What must a binder offer to a surface that is mostly small and greasy, yet has one strong negative charge and stretches of exposed backbone? That is the problem posed by the target, a DUF3331 domain-containing protein from Burkholderiaceae. Every structure and every verdict below is computed, a forecast of interface quality that no experiment has tested.

Target: MPNLPTPSRLSVVEKLSSTTISVRWSDPCMGRYESQIWGLGSAPSDAVCALSGEAIHRGDPIFRPRVSRTYAPVNRHRMILASVVACALEEASC

The binder is a nanobody, a single antibody domain that reaches its target mainly through three loops, CDR1 to CDR3.

Starting binder: DVQLQESGGGLVQAGGSLRLSCAASGSLSDYNAVGWWRQAPGKEREFVARILLSGSTGLADSVKGRFTISIDSAENTLALQMNRLKPEDTAVYYCFAFSGTMYWGQGTQVTVSS

Folding the sequences together gives this model.
């Protein structure tokens, strides 16, 4: 049985571009972000969607926090399915 | 804190149907997502189905066309209708509710005999 996912409070704030969104995220253990930039990508491994609790399979289209050489947020491994992002923004019927 | 209690599990012949229910101590409409995962003996927990606050449903490929997820807002219950059951559907089924925190039920056993 896998460990239960560590819960986080998050919401999709807005779409910034075709490949980026702004996310509000907070977790008592992992930190708080009022407007964190998440970018579109492919899931590198199986995971659980941080918004909907459903399975993510390797290769699925997802959003995750952007990182750089000098910035690696503590929640950088969290992912949201792109289809779930669309539902959260009410851009498409899910 | 919501408490979740599954019911409706049992033994059923292959090809049969079963309906699982999940009762919640708080309103299910307060959650971004509610749904089901399952765990077969000796296997990792597997996603089955979820329904979003918008009413949108998502199901695992292995159960599409056979299972239906629904919510009864008046009764505050989540249901999983399972049709054309196969032995590989044998598992403990767990209800979940998610909105910042993941809440799990204790599980209900479904056994599908060949």
């Amino acid at each position: 049985m896998p460990n239960l996912p560590t819960p986080s409070r998050l919401s999709v704030v807005e779409k910034l571009s075709s490949t980026t969104i702004s996310v509000r995220w907070s977790d008592p253990c992992m930190g708080r972000y009022e407007s964190q930039i998440w970018g579109l990508g492919s899931a590198p491994s199986d995971a659980v969607c941080a918004l909907s609790g459903e399975a993510i399979h390797r290769g699925d289209p997802i959003f995750r926090p952007r990182v750089s050489r000098t910035y690696a947020p503590v929640n950088r491994h969290r992912m949201i399915l792109a289809s779930v992002v669309a539902c959260a923004l009410e851009e498409a019927s899910c | 804190d919501v408490q979740l209690q599954e019911s409706g599990g049992g033994l059923v012949q292959a090809g049969g149907s079963l309906r699982l229910s999940c009762a919640a101590s708080g309103s299910l409409s307060d959650y971004n997502a509610v749904g089901w995962w399952r765990q077969a003996p000796g296997k990792e927990r597997e996603f089955v189905a979820r329904i979003l606050l918008s009413g949108s449903t998502g199901l695992a490929d292995s159960v599409k066309g056979r299972f239906t997820i629904s919510i009864d807002s008046a009764e505050n219950t989540l249901a999983l209708q399972m049709n054309r059951l196969k032995p590989e559907d044998t598992a403990v089924y767990y209800c979940f509710a998610f909105s910042g925190t993941m809440y799990w039920g204790q599980g209900t056993q479904v056994t599908v005999s060949s």

Numbers simply run in sequence along each chain. On the target, V48, A55, V84, C87 and A88 offer modest greasy surface, E54 carries the negative charge, and the strand from R9 to V12 and the loop from A50 to S52 lie alongside. In the starting model, the binder's R50 forms a salt bridge with E54, its F98 covers A50, L51 and S52, and its W37 rests against V48 and A55. Each variant below changes the running best, and the reader can guess before reading on.

What happens when S54, in CDR2, becomes asparagine, the edit S54N?

Result: This variant is expected to enhance affinity by a large margin, and N54 is carried forward. S54 has no steady partner on the target, whereas N54 hydrogen-bonds to the backbone of C87 and A88. The binder's L52 also gains V84, although S56 gives up its hydrogen bond to the backbone of C94. Asparagine's longer polar side chain probably explains the new reach.

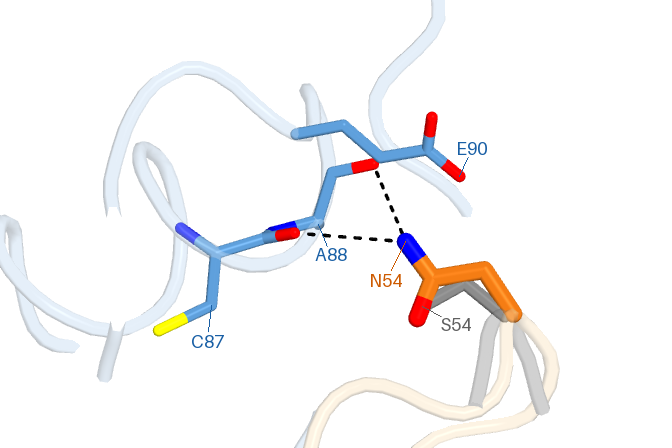
The edit S54N near target residues C87, A88 and E90, with the old side chain gray, the new one orange and the target blue; the old binder is laid onto the new pose. Only one of the repeated predictions is pictured each time, with dashes for its possible hydrogen bonds; a bond that most other predictions lack is treated as absent in the text.

What if three residues change together: N32M and A33H in CDR1, and R50W in CDR2?

Result: A large drop is predicted; the variant is expected to reduce affinity, and the running best stands. Before the edits, N32 hydrogen-bonds to the backbone of L10 and touches L51, A33 sits against S52, and R50 pairs with E54. Afterwards the model settles on no dependable placement, so no new contacts can be read. Histidine's added bulk at 33 may be one cause, but the three edits cannot be separated.

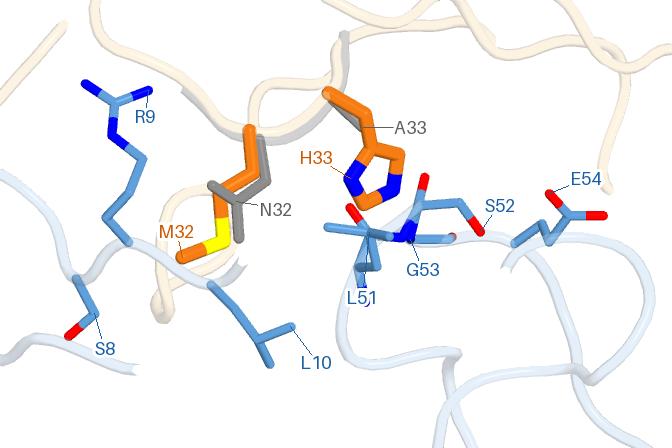
The edits N32M and A33H near target residues S8, R9, L10, L51, S52, G53 and E54, with the variant laid onto the earlier design's pose.

Does the interface accept S56D and G58K in CDR2 along with S99I in CDR3?

Result: It is expected to reduce affinity, again by a large margin, so none of the three is kept. S99 had hydrogen-bonded to the backbone of S8, S56 had only grazed C87 and C94, and G58 had no steady contact. The variant's own pose is too uncertain to interpret. Isoleucine is larger than serine and has no polar group to replace that hydrogen bond, which may contribute.

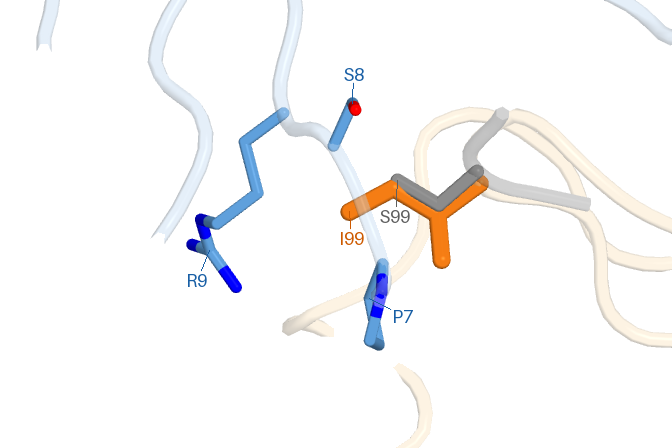
The edit S99I near target residues P7, S8 and R9.

What do Y31F in CDR1, S56A in CDR2 and M102R in CDR3 do as a set?

Result: The set is expected to enhance affinity, a plain gain rather than a large one, and all three edits join the running best. F31 loses the contact Y31 had with P7. A56 settles against C87, which S56 had only grazed. M102 had touched G53; R102 lies along V48 and hydrogen-bonds to the backbone of G53. W37 loses its own hydrogen bond there. Arginine's long, polar-tipped side chain plausibly suits both partners, but the gain belongs to the set.

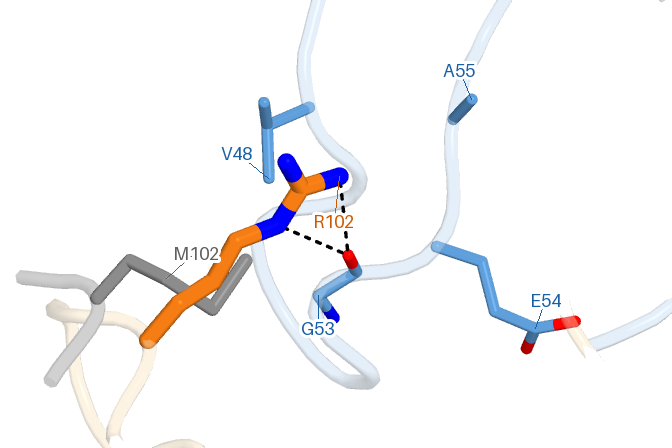
The edit M102R near target residues V48, G53, E54 and A55.

Can R50H and L59Y in CDR2 be combined with S99N in CDR3?

Result: Affinity is expected to be reduced, and heavily; the running best is unchanged. R50 had its salt bridge with E54, S99 its hydrogen bond to the backbone of S8, and L59 only a glancing contact with C94. No trustworthy pose replaces them. Histidine is mostly uncharged at neutral pH, so a weaker pairing with E54 is one possible reason among the three edits.

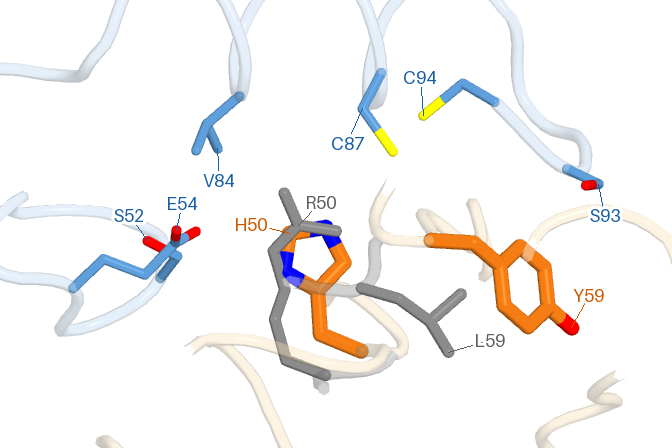
The edits R50H and L59Y near target residues S52, E54, V84, C87, S93 and C94.

Suppose the positive charge is kept, with R50K in CDR2, while CDR3 takes G100N?

Result: The forecast is another large loss, with the variant expected to reduce affinity, and neither edit is kept. R50 had contacted E54 and formed a salt bridge with it, while G100 had just brushed S8. The new pose is unreliable. Lysine is still positively charged, so if R50K is to blame, charge alone is not enough; G100N may equally be responsible.

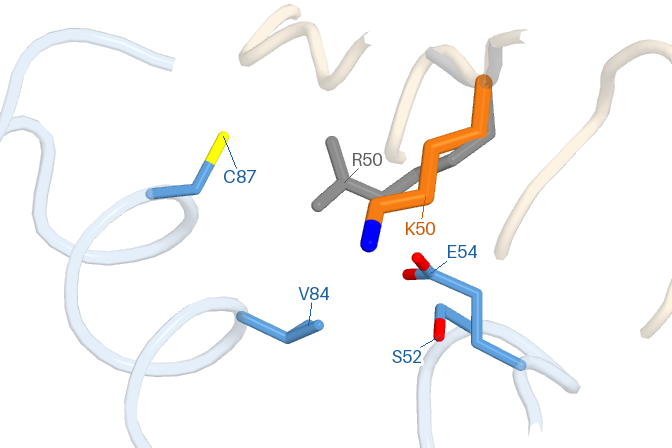
The edit R50K near target residues S52, E54, V84 and C87, with the variant laid onto the earlier design's pose.

Would larger or more polar side chains help, with L52F and A56M in CDR2 and F96Y in CDR3?

Result: The variant is expected to reduce affinity by a wide margin, and the running best stays. F52 keeps the contacts L52 had with V84, C87 and A88 and adds L51. Y96 trades contact with G53 for a hydrogen bond to the backbone of S52. M56, however, leaves C87 for E90, and a greasy side chain against a charged one is probably a poor exchange. The contacts do not fully explain so large a fall.

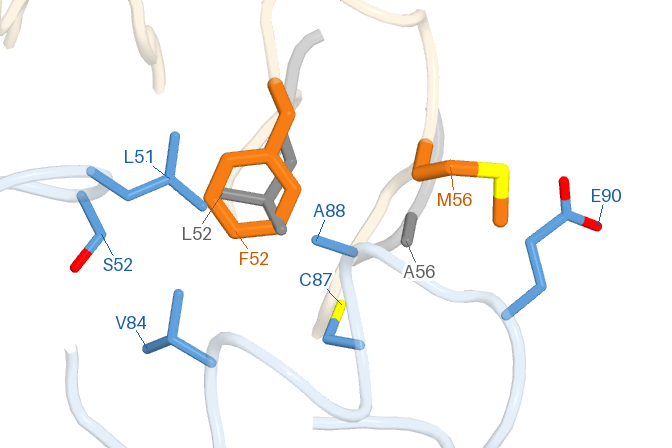
The edits L52F and A56M near target residues L51, S52, V84, C87, A88 and E90.

How does the site respond to A33Y in CDR1 with Y103N in CDR3?

Result: A steep decline is predicted: the pair is expected to reduce affinity and is dropped. A33 had rested against S52, while Y103 had no steady contact with the target. The model again finds no placement it can support. Tyrosine is far larger than alanine, so crowding at 33 is a reasonable suspicion, though Y103N is not ruled out.

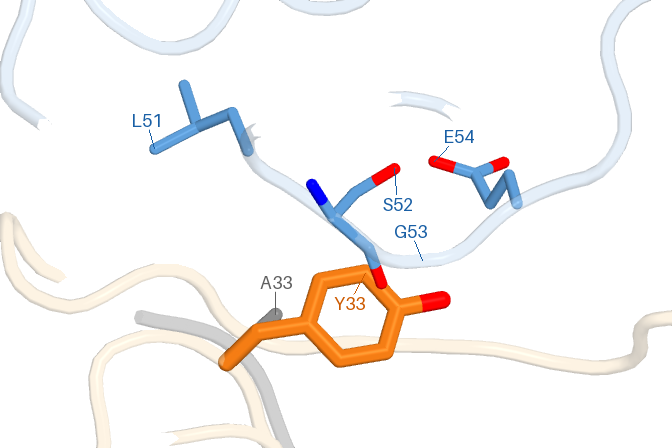
The edit A33Y near target residues L51, S52, G53 and E54, with the variant laid onto the earlier design's pose.

What does N32Y, in CDR1, do on its own?

Result: This single edit is expected to reduce affinity greatly, so N32 remains. The contacts seem to say otherwise. N32 touches L51, whereas Y32 touches R9, L10 and L51 and hydrogen-bonds to the backbone of S8, R9 and L10. The visible cost is S99's hydrogen bond to the backbone of S8, perhaps because the larger tyrosine disturbs its surroundings. That loss alone hardly accounts for the size of the drop.

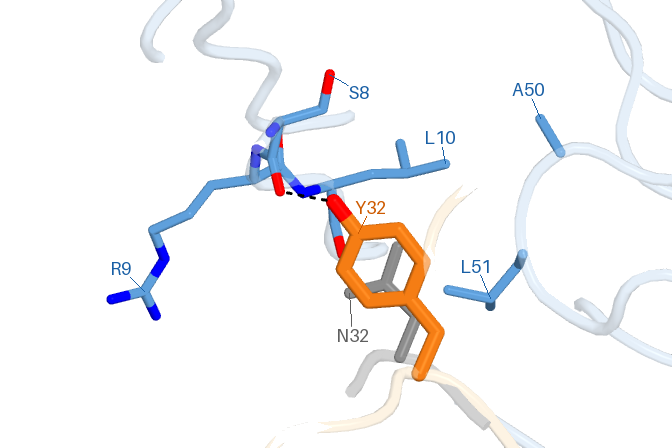
The edit N32Y near target residues S8, R9, L10, A50 and L51.

What if A56T in CDR2 is paired with F98L in CDR3?

Result: Expect a large reduction in affinity, according to the model; the running best is kept. F98 had spread across V48, A50, L51, S52 and G53, while L98 reaches only A50, L51 and S52. T56 merely skims C87 and C94, where A56 had rested on C87. L52 also leaves C87 and A88, and N54 loses its hydrogen bond to the backbone of A88. Leucine is smaller and lacks phenylalanine's aromatic ring, which fits the lost coverage, but T56 may share the blame.

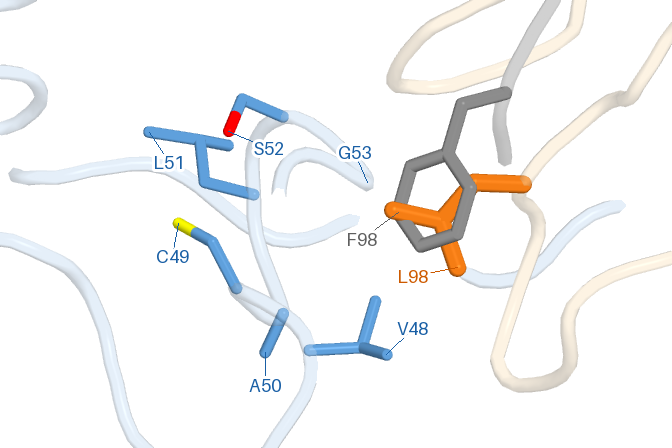
The edit F98L near target residues V48, C49, A50, L51, S52 and G53.

Can N54Y and A56G, both in CDR2, improve the loop together?

Result: The pair is expected to reduce affinity, and the predicted loss is large, so neither is adopted. N54 had hydrogen-bonded to the backbone of A88; Y54 lies against S11 instead. A56 had rested on C87; G56 forms a backbone-to-backbone hydrogen bond with C87. Glycine has no side chain to cover that residue, which may matter.

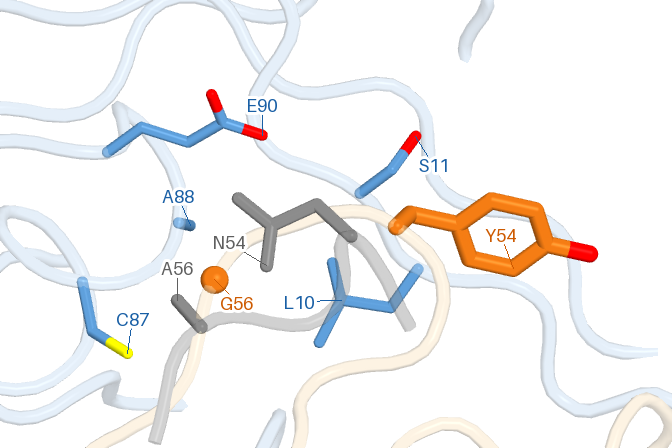
The edits N54Y and A56G near target residues L10, S11, C87, A88 and E90.

And N54Y alone, with A56 left in place?

Result: It is still expected to reduce affinity, this time plainly rather than drastically, and N54 stays. Y54 again exchanges the hydrogen bond to the backbone of A88 for contact with S11. L52 also loses C87, and R102 loses V48. Tyrosine's bulk may disturb these neighbours. Since the previous pair fares worse than this, A56G appears to add harm of its own when Y54 is present.

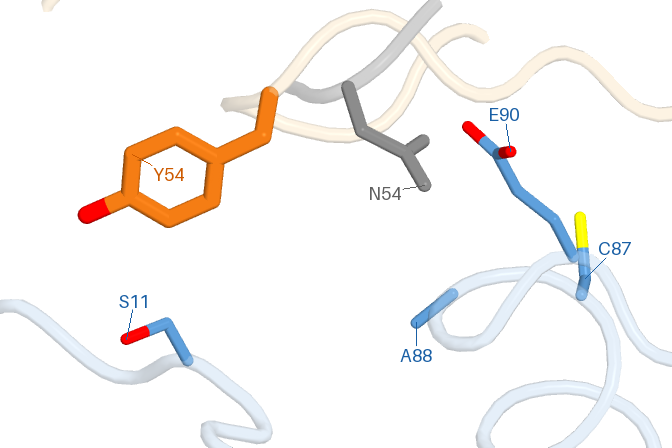
The edit N54Y near target residues S11, C87, A88 and E90.

What follows from three neighbouring CDR3 edits, F98L, S99N and G100D?

Result: The variant is expected to reduce affinity, a plain loss, and the running best holds. L98 keeps L51 and S52 but misses V48, A50 and G53. N99 only grazes P7, S8 and A50, without the hydrogen bond S99 had made to the backbone of S8. D100 gains a salt bridge with the target's R78 but sits close to D27, another negative charge, so that benefit is probably offset in part. The three effects cannot be divided.

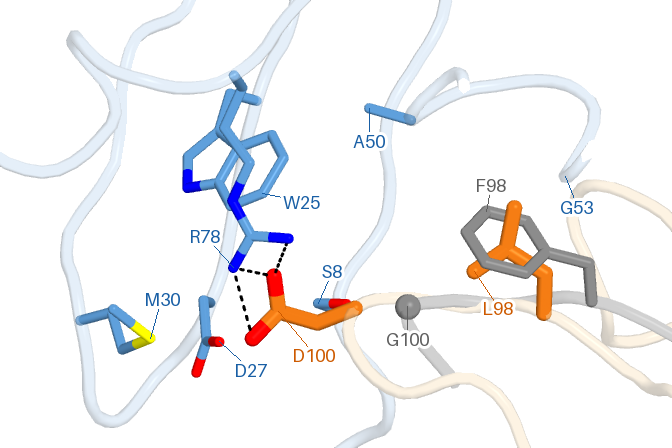
The edits F98L and G100D near target residues S8, W25, D27, M30, A50, G53 and R78.

Could L52W in CDR2 work with F98I in CDR3?

Result: The prediction is strongly unfavourable; the two edits are expected to reduce affinity by a large margin and are set aside. L52 had covered V84, C87 and A88, and F98 had spanned V48 through G53. No dependable pose shows what replaces them. Isoleucine, like leucine, is smaller than phenylalanine and not aromatic, so lost coverage is plausible, but L52W could also be the cause.

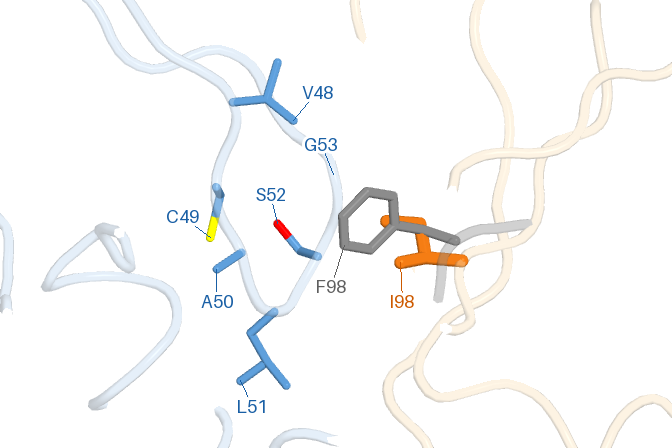
The edit F98I near target residues V48, C49, A50, L51, S52 and G53, with the variant laid onto the earlier design's pose.

What do L53N in CDR2 and T101V in CDR3 bring?

Result: Together they are expected to enhance affinity, a plain gain, and both are carried forward. L53 had no steady contact, while N53 hydrogen-bonds to the backbone of L10. V101 only skims P5. Elsewhere, N32 gains a hydrogen bond to the backbone of L10, and L52 touches S52. Placing a polar side chain beside exposed backbone is the likelier source of the gain, though T101V is not tested separately.

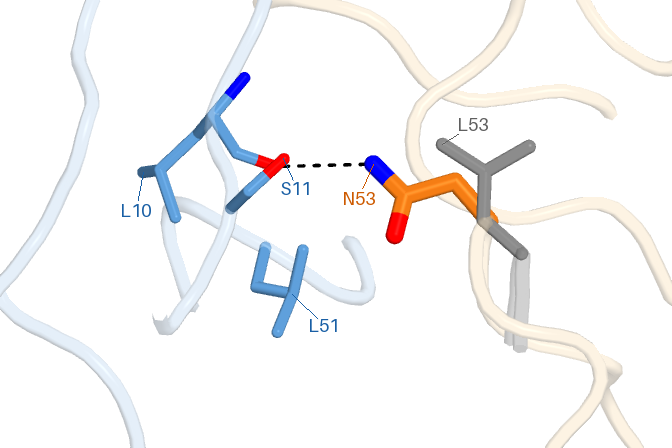
The edit L53N near target residues L10, S11 and L51.

What if N32F in CDR1, R50V in CDR2 and F96Q in CDR3 arrive at once?

Result: A large loss is forecast, the variant being expected to reduce affinity, and the running best is untouched. The binder takes up a different pose. F32 meets A86 instead of hydrogen-bonding to the backbone of S8 and L10, V50 only brushes P61 where R50 had paired with E54, and Q96 finds no steady partner. Valine has no charge to offer E54, one likely factor among three edits.

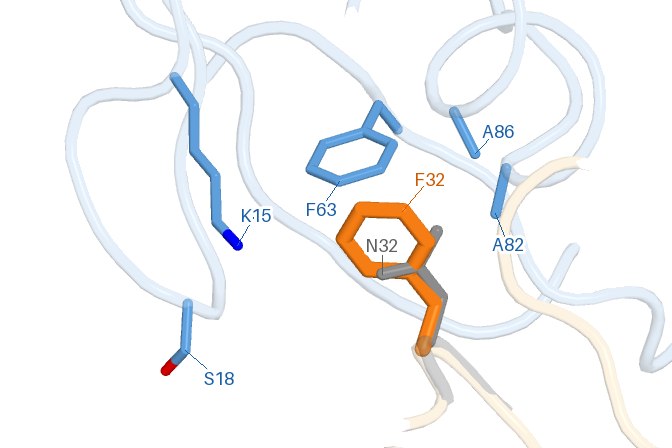
The edit N32F near target residues K15, S18, F63, A82 and A86, with the old binder laid onto the new pose.

How does the CDR2 pair N53Y and G58V perform?

Result: The pair is expected to enhance affinity, a plain improvement, and both edits enter the running best. N53 had hydrogen-bonded to the backbone of L10. Y53 lies against S11 and L51 and hydrogen-bonds to the backbone of V12. V58 makes only light contact with C87 and C94, while N54 regains the backbone of C87. Tyrosine combines a broad ring with a polar group, which probably suits this spot, but G58V arrives with it.

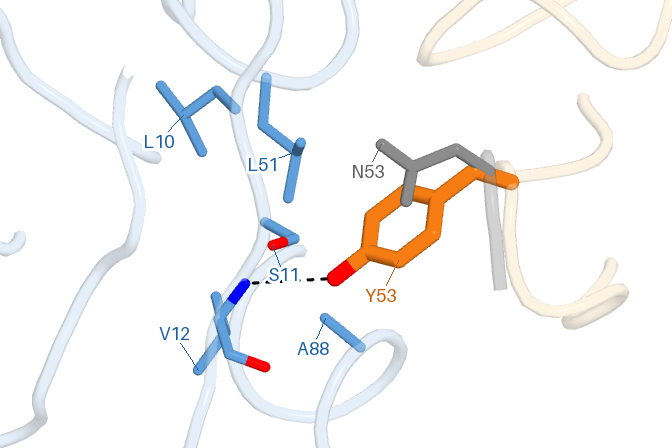
The edit N53Y near target residues L10, S11, V12, L51 and A88.

Is R102 in CDR3 replaceable by asparagine, the single edit R102N?

Result: The swap is expected to reduce affinity by a large margin, so R102 stays. N102 keeps the hydrogen bond to the backbone of G53 but loses V48. W37 and F47 both lose contact with E54, and N54 loses the backbone of C87. New contacts from T57 and V58 at S93 and C94 do not compensate in the prediction. Asparagine is shorter than arginine and uncharged, which may explain the lost reach.

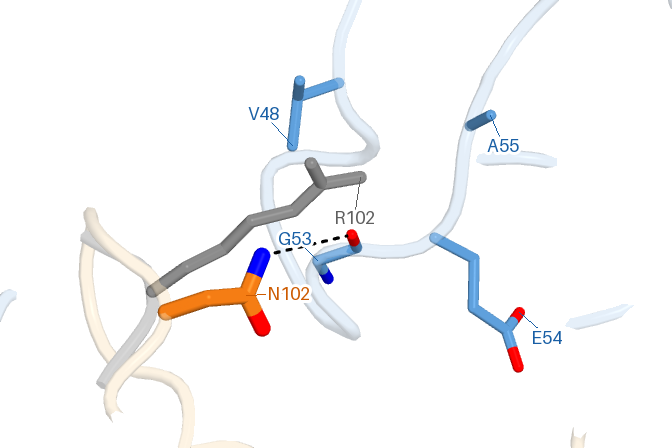
The edit R102N near target residues V48, G53, E54 and A55.

Which design leads overall? It is the running best with Y53 and V58 in place, which also carries F31, N54, A56, V101 and R102. It is expected to enhance affinity by a large margin over the starting binder.

Final binder: DVQLQESGGGLVQAGGSLRLSCAASGSLSDFNAVGWWRQAPGKEREFVARILYNGATVLADSVKGRFTISIDSAENTLALQMNRLKPEDTAVYYCFAFSGVRYWGQGTQVTVSS

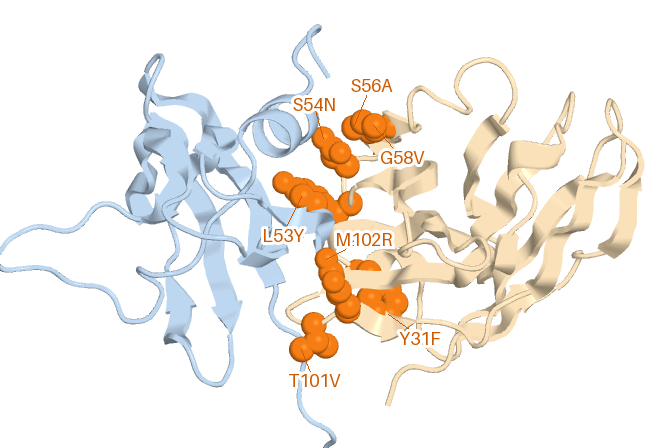
The whole final complex, with the target pale blue, the binder pale orange, and the side chains that differ from the start shown as orange spheres.

What, then, does this target want from a binder? The predictions favor polar side chains that reach exposed backbone. N54 serves C87 and A88, and both single-edit comparisons at 54 support it over serine and tyrosine. At 53, asparagine and then tyrosine each accompany a gain, though never alone. N32 is best kept: tyrosine alone is forecast to do great harm despite more contacts.

R102 should stay long and positively charged, at least in preference to asparagine. R50, facing E54, also looks worth keeping. Tryptophan, histidine, lysine and valine all fare badly there, but always alongside other edits, and lysine's result warns that charge may not be sufficient. F98 appears to want its broad aromatic ring across V48 to G53, since leucine and isoleucine appear only in losing sets. L52, against V84, C87 and A88, has no better substitute among those tried.

Small residues seem to suit tight places: A33 beside S52, A56 beside C87, S99 beside S8, and perhaps G100. The evidence for these is mostly from combined edits. What to avoid is bulk at 33, loss of the ring at 98, and any assumption that more contacts must mean a better predicted binder.